# Mutating a minibinder against IprA

The target was the IprA winged helix-turn-helix domain-containing protein from Enterobacterales.

Target sequence: MVLNSERSPFIMGISNQSAYGDRLYVRALEKSSLIRLPLERFNLLLEKFSLWESTCALLIYTSSRIFEHCTMITQMSSYDIVKFHLNQLMHESPSYRTSITAANYIKERTYLSRSSIMRIISDIKSAGLLSIEKGVLIDLKPLPLKY

Starting binder, the first template: MRIRTRNADLSLNITVTDDGVTVTVTYTEPEDPSRAITFDEVELDAGDEVRLLEDGEPYVLISIGSDSKIELIRRD

All structures and all changes in binding described here were predicted by computation, and none was checked by experiment.

## Round 1: R51E+K69M

R51E+K69M ranked about level with the template, which was kept. In binder strand 4, Glu51 gave up the arginine's hydrogen bond to the target's Asp22 backbone and only grazed Tyr25. In strand 6, Met69 lost the lysine's salt bridge to target Glu92 but also its proximity to the positive Arg7, and it still lay against Arg7 and Leu29. Lost attraction and relieved repulsion may have offset each other.

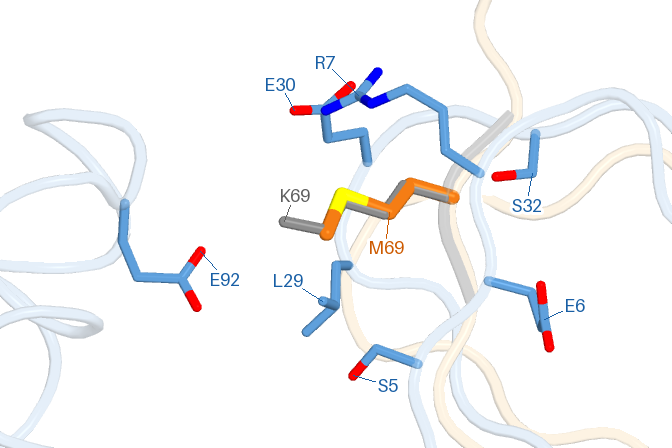
K69M, with the old side chain gray, the new one orange, and target residues including Arg7, Leu29 and Glu92 blue. Here and below, any dashes link polar atoms that lie close in one sampled model; some don't hold up in repeat predictions, and the text doesn't count them.

## Round 2: G20V+A46W

The predicted effect of G20V+A46W was neutral, so neither mutation was retained. Val20, in binder strand 2, found no lasting partner on the target. Trp46, in a loop, kept the alanine's contact with target Glu30 and reached Ser99. Both are polar, which may explain why a large aromatic ring brought no evident benefit.

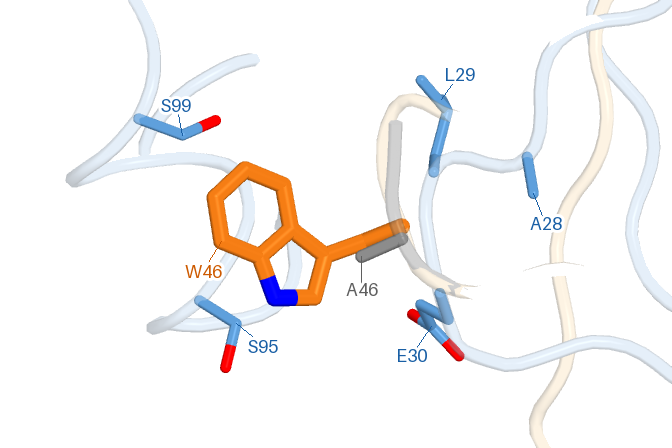
A46W beside target Glu30, Ser95 and Ser99.

## Round 3: S68A+E71D

S68A+E71D was neither favored nor disfavored by the calculation, and the template stood. Both positions lay in binder strand 6. Without a hydroxyl, Ala68 lost a hydrogen bond to the target's Ser33 backbone, although its own backbone still bonded to Ser8. Asp71, shorter than glutamate but equally charged, preserved the salt bridges to target Arg27 and Arg109.

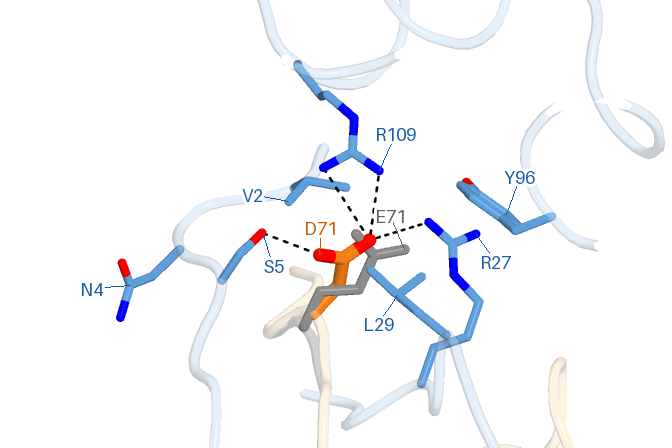
E71D with target Ser5, Arg27 and Arg109.

## Round 4: L53S+R75W

The loop mutations L53S+R75W roughly matched the template in silico and were set aside. Binder Ser53 replaced the leucine's packing against target Asp22 with a hydrogen bond. Binder Trp75 removed a positive charge near target Arg27 and rested against Arg23 and Tyr25. These plausible gains may have been balanced by losses elsewhere, including the contact between binder Leu52 and target Val26.

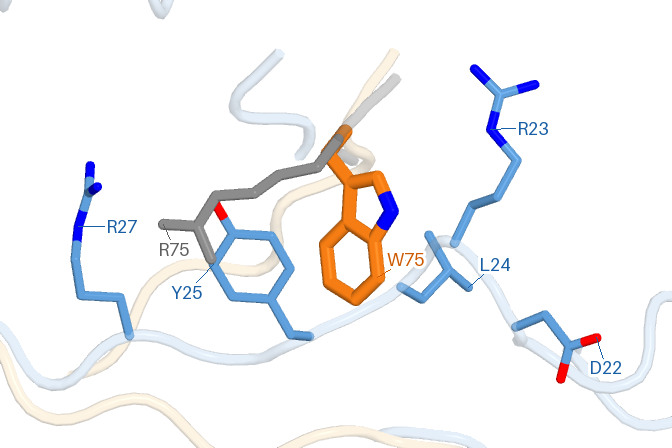
R75W near target Arg23, Tyr25 and Arg27.

## Round 5: S63T+D76I

S63T+D76I left the ranking essentially unchanged and was not adopted. In binder strand 5, Thr63 retained a hydroxyl and its hydrogen bond to the backbone of target Phe10, though it no longer packed against that residue. The binder's terminal residue only brushed target Arg23, whether it was Asp76 or Ile76, so its chemistry probably mattered little.

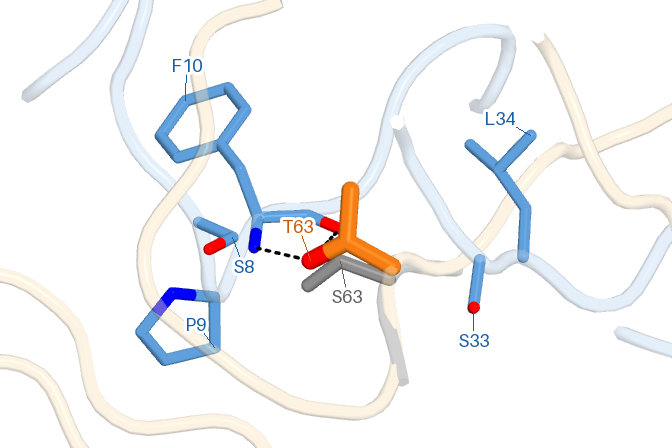
S63T alongside target Ser8, Pro9 and Phe10.

## Round 6: A46E+Y59W

The calculation showed no clear preference between A46E+Y59W and the template, which stayed. The binder's loop residue Glu46 added contacts with target Leu29 and Ser95 and a hydrogen bond to the Tyr96 backbone. In strand 5, Trp59 covered target Arg36, Leu37 and Pro38 as tyrosine had, and its backbone bonded to target Asn16. Extra contacts thus did not guarantee stronger predicted binding.

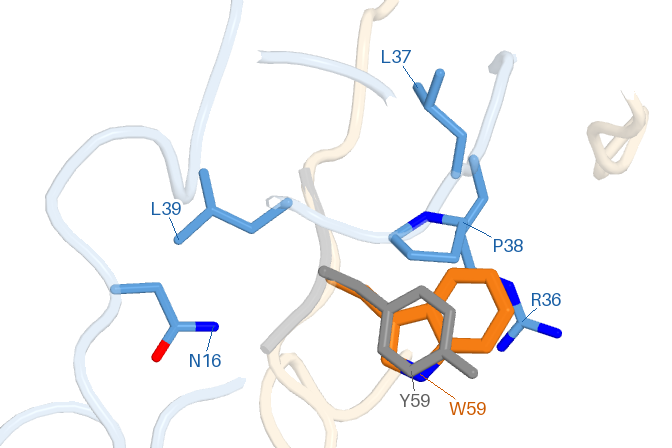
Y59W with target Asn16, Arg36, Leu37 and Pro38.

## Round 7: I64L+K69R

I64L+K69R performed much like the template in silico and was dropped. Leu64, in a binder loop, reproduced the isoleucine's contacts with target Ser33, Leu34 and Ile35. Binder Arg69 kept the salt bridge to target Glu92 and gained a hydrogen bond to Ser5, but remained near the positive Arg7. Both mutations largely conserved the existing chemistry.

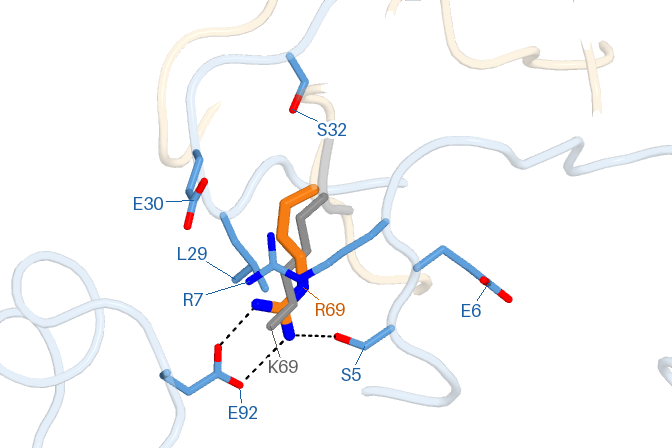
K69R among target Ser5, Arg7, Leu29 and Glu92.

## Round 8: E49S+G65T

E49S+G65T ranked higher and became the template. In binder strand 4, Ser49 touched target Tyr25 as well as Arg27, with which the glutamate had formed no salt bridge. In the loop after strand 5, Gly65 had bonded through its backbone to target Ser8. Thr65 instead leaned on target Ser32 and hydrogen-bonded to the Ser33 backbone.

Threonine is less flexible than glycine and offers a hydroxyl, so it may have steadied this loop against the target. Neither mutation was tried alone, however, and neighboring contacts also shifted.

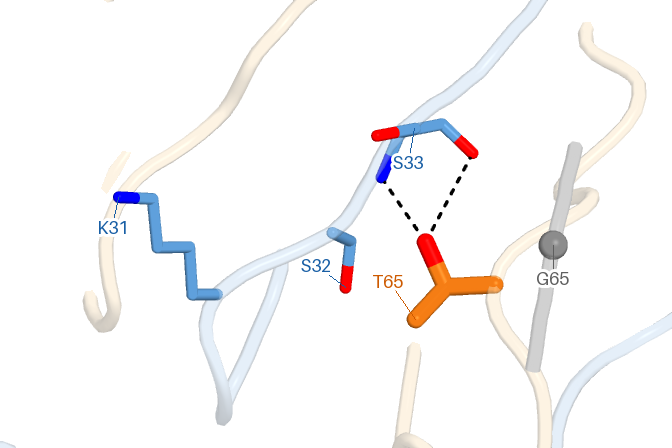
G65T beside target Lys31, Ser32 and Ser33.

## Round 9: F39M+L61V

F39M+L61V outperformed the new template in silico and was carried forward in turn. Met39, in binder strand 3, lay against target Ile35 as phenylalanine had. Val61, in strand 5, kept the leucine's backbone pairing with target Met12 and its packing against Val26, Leu34 and Arg36.

These unchanged partners did not explain the gain. Elsewhere, binder Val23 reached target Phe10 and binder Ile62 reached target Leu37, suggesting that smaller hydrophobic side chains might have let the surrounding strands settle more closely.

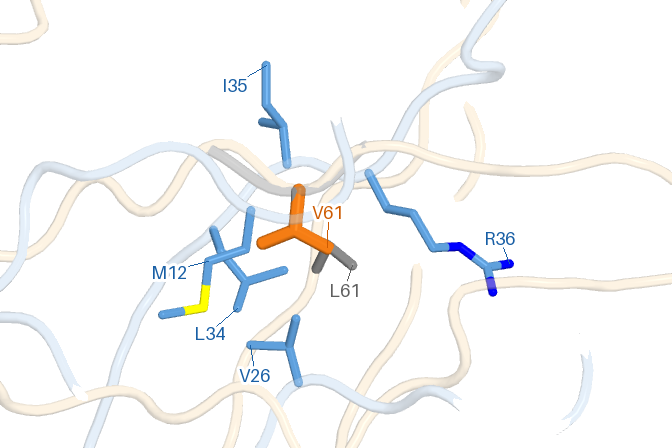
L61V with target Met12, Val26, Leu34 and Arg36.

## Round 10: Y59A+K69R

Y59A+K69R had no appreciable predicted effect, leaving the template as it was. Binder Ala59 lost the ring's contacts with target Leu37 and Pro38 but kept Arg36 and the backbone bond to target Asn16. Binder Arg69 again paired with target Glu92 and bonded to Ser5, while approaching the positive Arg7 and Arg109. Tryptophan and alanine had now both been tolerated at position 59, suggesting that size there was not critical.

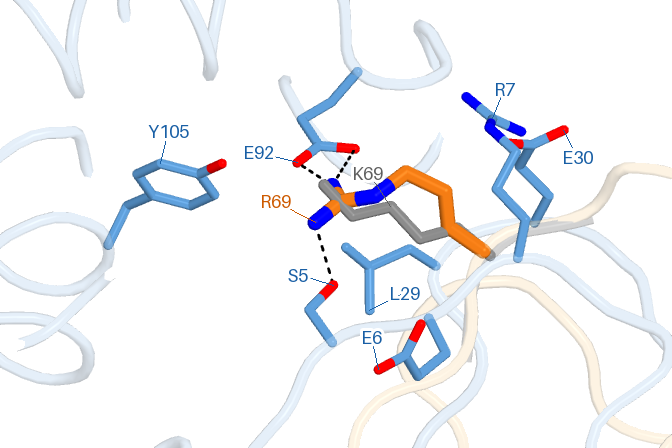
K69R near target Ser5, Arg7, Glu30 and Glu92.

## Round 11: S68A+E71D

Repeated on the current template, S68A+E71D ranked lower and was discarded. The hydroxyl of binder Ser68 now bonded to target Ser32, an interaction alanine could not make. Binder Asp71 kept the salt bridges to target Arg27 and Arg109 and a hydrogen bond to Ser5, but lost the glutamate's packing against Ser5. The same pair had been neutral in round 3, so its effect apparently depended on the mutations adopted since.

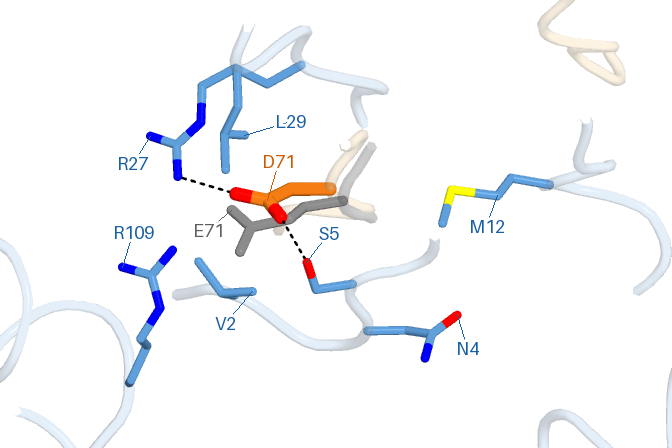
E71D among target Val2, Ser5, Arg27 and Arg109.

## Round 12: S63A+E71D

The calculation disfavored S63A+E71D, and the template was retained. Binder Ala63 preserved backbone pairing with target Phe10 but lacked the hydroxyl that had bonded to Ser8 and the Phe10 backbone. Binder Asp71 behaved as in the previous round. The earlier tolerance of Thr63 was consistent with a useful hydroxyl, but the cost could not be separated from that of E71D.

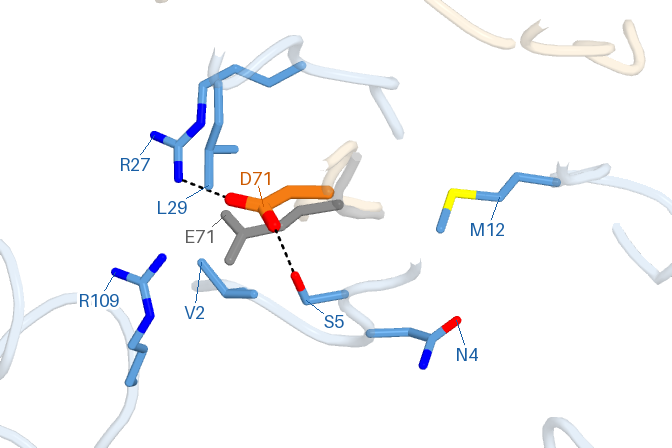
E71D beside target Ser5, Arg27, Leu29 and Arg109.

## Round 13: E57M+K69A

For E57M+K69A the predicted effect was negative, and the pair was not kept. Met57, in a binder loop, stayed against target Pro38 and removed a negative charge near Glu40. Binder Ala69 lost both packing and the salt bridge with target Glu92. Methionine had also lacked that bridge without evident penalty on the first template, so side-chain length may have mattered as well as charge. A contribution from E57M remained possible.

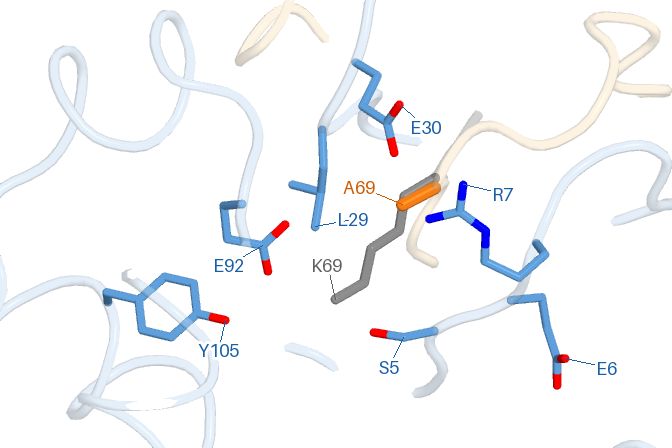
K69A with target Leu29, Glu30 and Glu92.

## Round 14: D48E+E71D

D48E+E71D underperformed in silico and did not replace the template. In binder strand 4, Glu48 made the same backbone pairing with target Ala28 as aspartate, while binder Asp71 again lost packing against target Ser5. Every pair containing E71D had ranked lower on this template. That pattern suggested that the longer glutamate fitted better here, although E71D was never tested alone.

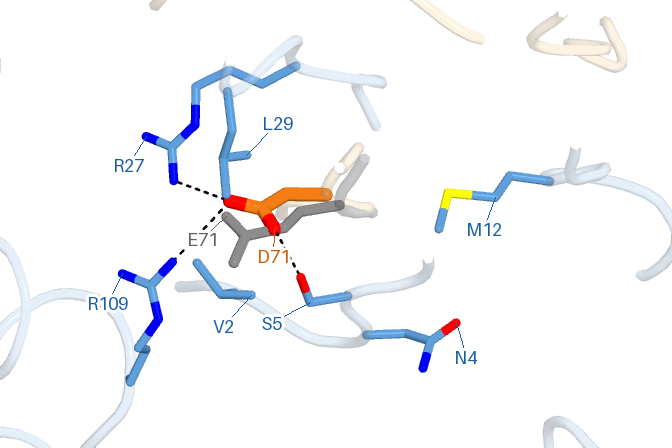
E71D near target Val2, Ser5, Arg27 and Arg109.

## Round 15: V50E+E54P

V50E+E54P ranked lower than the template and was set aside. Pro54, in a binder loop, abolished the glutamate's salt bridge to target Arg36 and made no stable contact of its own. Glu50, in binder strand 4, formed a replacement bridge to the same arginine, which evidently did not compensate. Placing a charge where valine had packed may have been costly, or proline may have strained the loop.

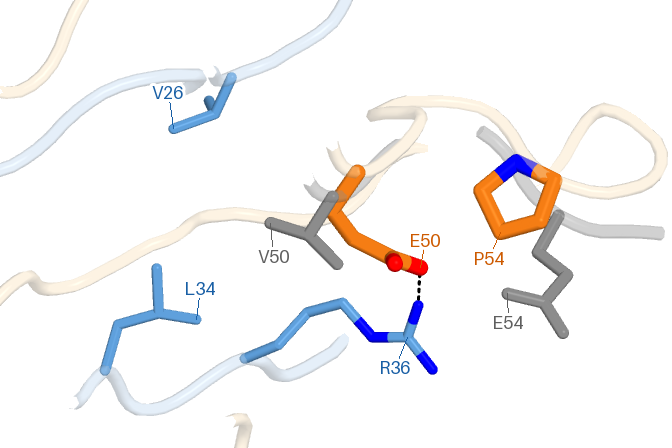
V50E+E54P with target Val26, Leu34 and Arg36.

## Round 16: I62T+I73V

I62T+I73V was disfavored by the calculation, so the template stayed. In binder strand 5, Ile62 had nestled among target Ile11, Leu37 and Phe42. Threonine gained a hydrogen bond to the target's Phe10 backbone but lost Leu37 and Phe42, probably a poor exchange in such nonpolar surroundings. In strand 6, the shorter Val73 no longer reached target Val2. Either loss of hydrophobic contact could have contributed.

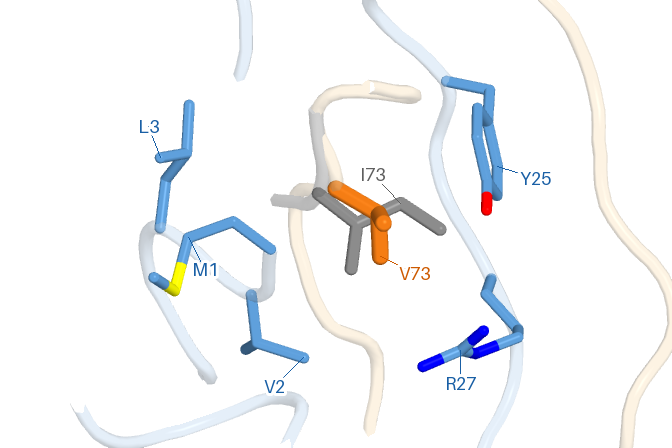
I73V beside target Val2, Tyr25 and Arg27.

## The final design: F39M+E49S+L61V+G65T

The best design was the template produced in round 9. It ranked higher than the starting binder, and its interface was predicted with confidence.

Final sequence: MRIRTRNADLSLNITVTDDGVTVTVTYTEPEDPSRAITMDEVELDAGDSVRLLEDGEPYVVISITSDSKIELIRRD

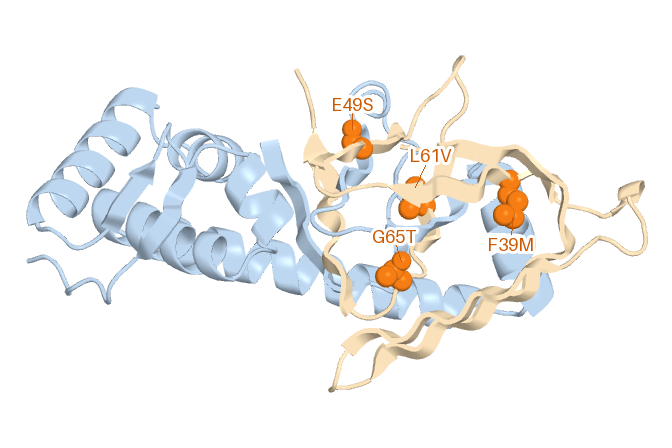
The whole final complex, with the target pale blue, the binder pale orange, and the side chains changed by F39M+E49S+L61V+G65T as orange spheres.

## What this target wants from a binder

The modelled interface rested on backbone pairing between binder strands 3 to 6 and the target's strands. Within that framework, the predictions favored hydrophobic side chains of moderate size: binder Ile62 against target Ile11, Leu37 and Phe42, Ile73 against target Val2, and Met39 together with Val61 around target Leu34 and Ile35. They also favored the small polar pair Ser49 and Thr65, beside target Tyr25 and Ser33 respectively.

The favored charges were binder Glu71 facing target Arg27 and Arg109, Glu54 facing target Arg36, and a long residue such as Lys69 or Arg69 facing target Glu92. Hydroxyls at binder positions 63 and 68 also appeared worth keeping, whereas extra bulk at positions 20, 46, 59 and 75 brought no predicted gain.

Because mutations came in pairs, these assignments remained inferences. On the final template, the predictions argued against shortening binder residues 69, 71 or 73, removing those hydroxyls, putting polar groups in place of Val50 or Ile62, and exchanging Glu54 for proline.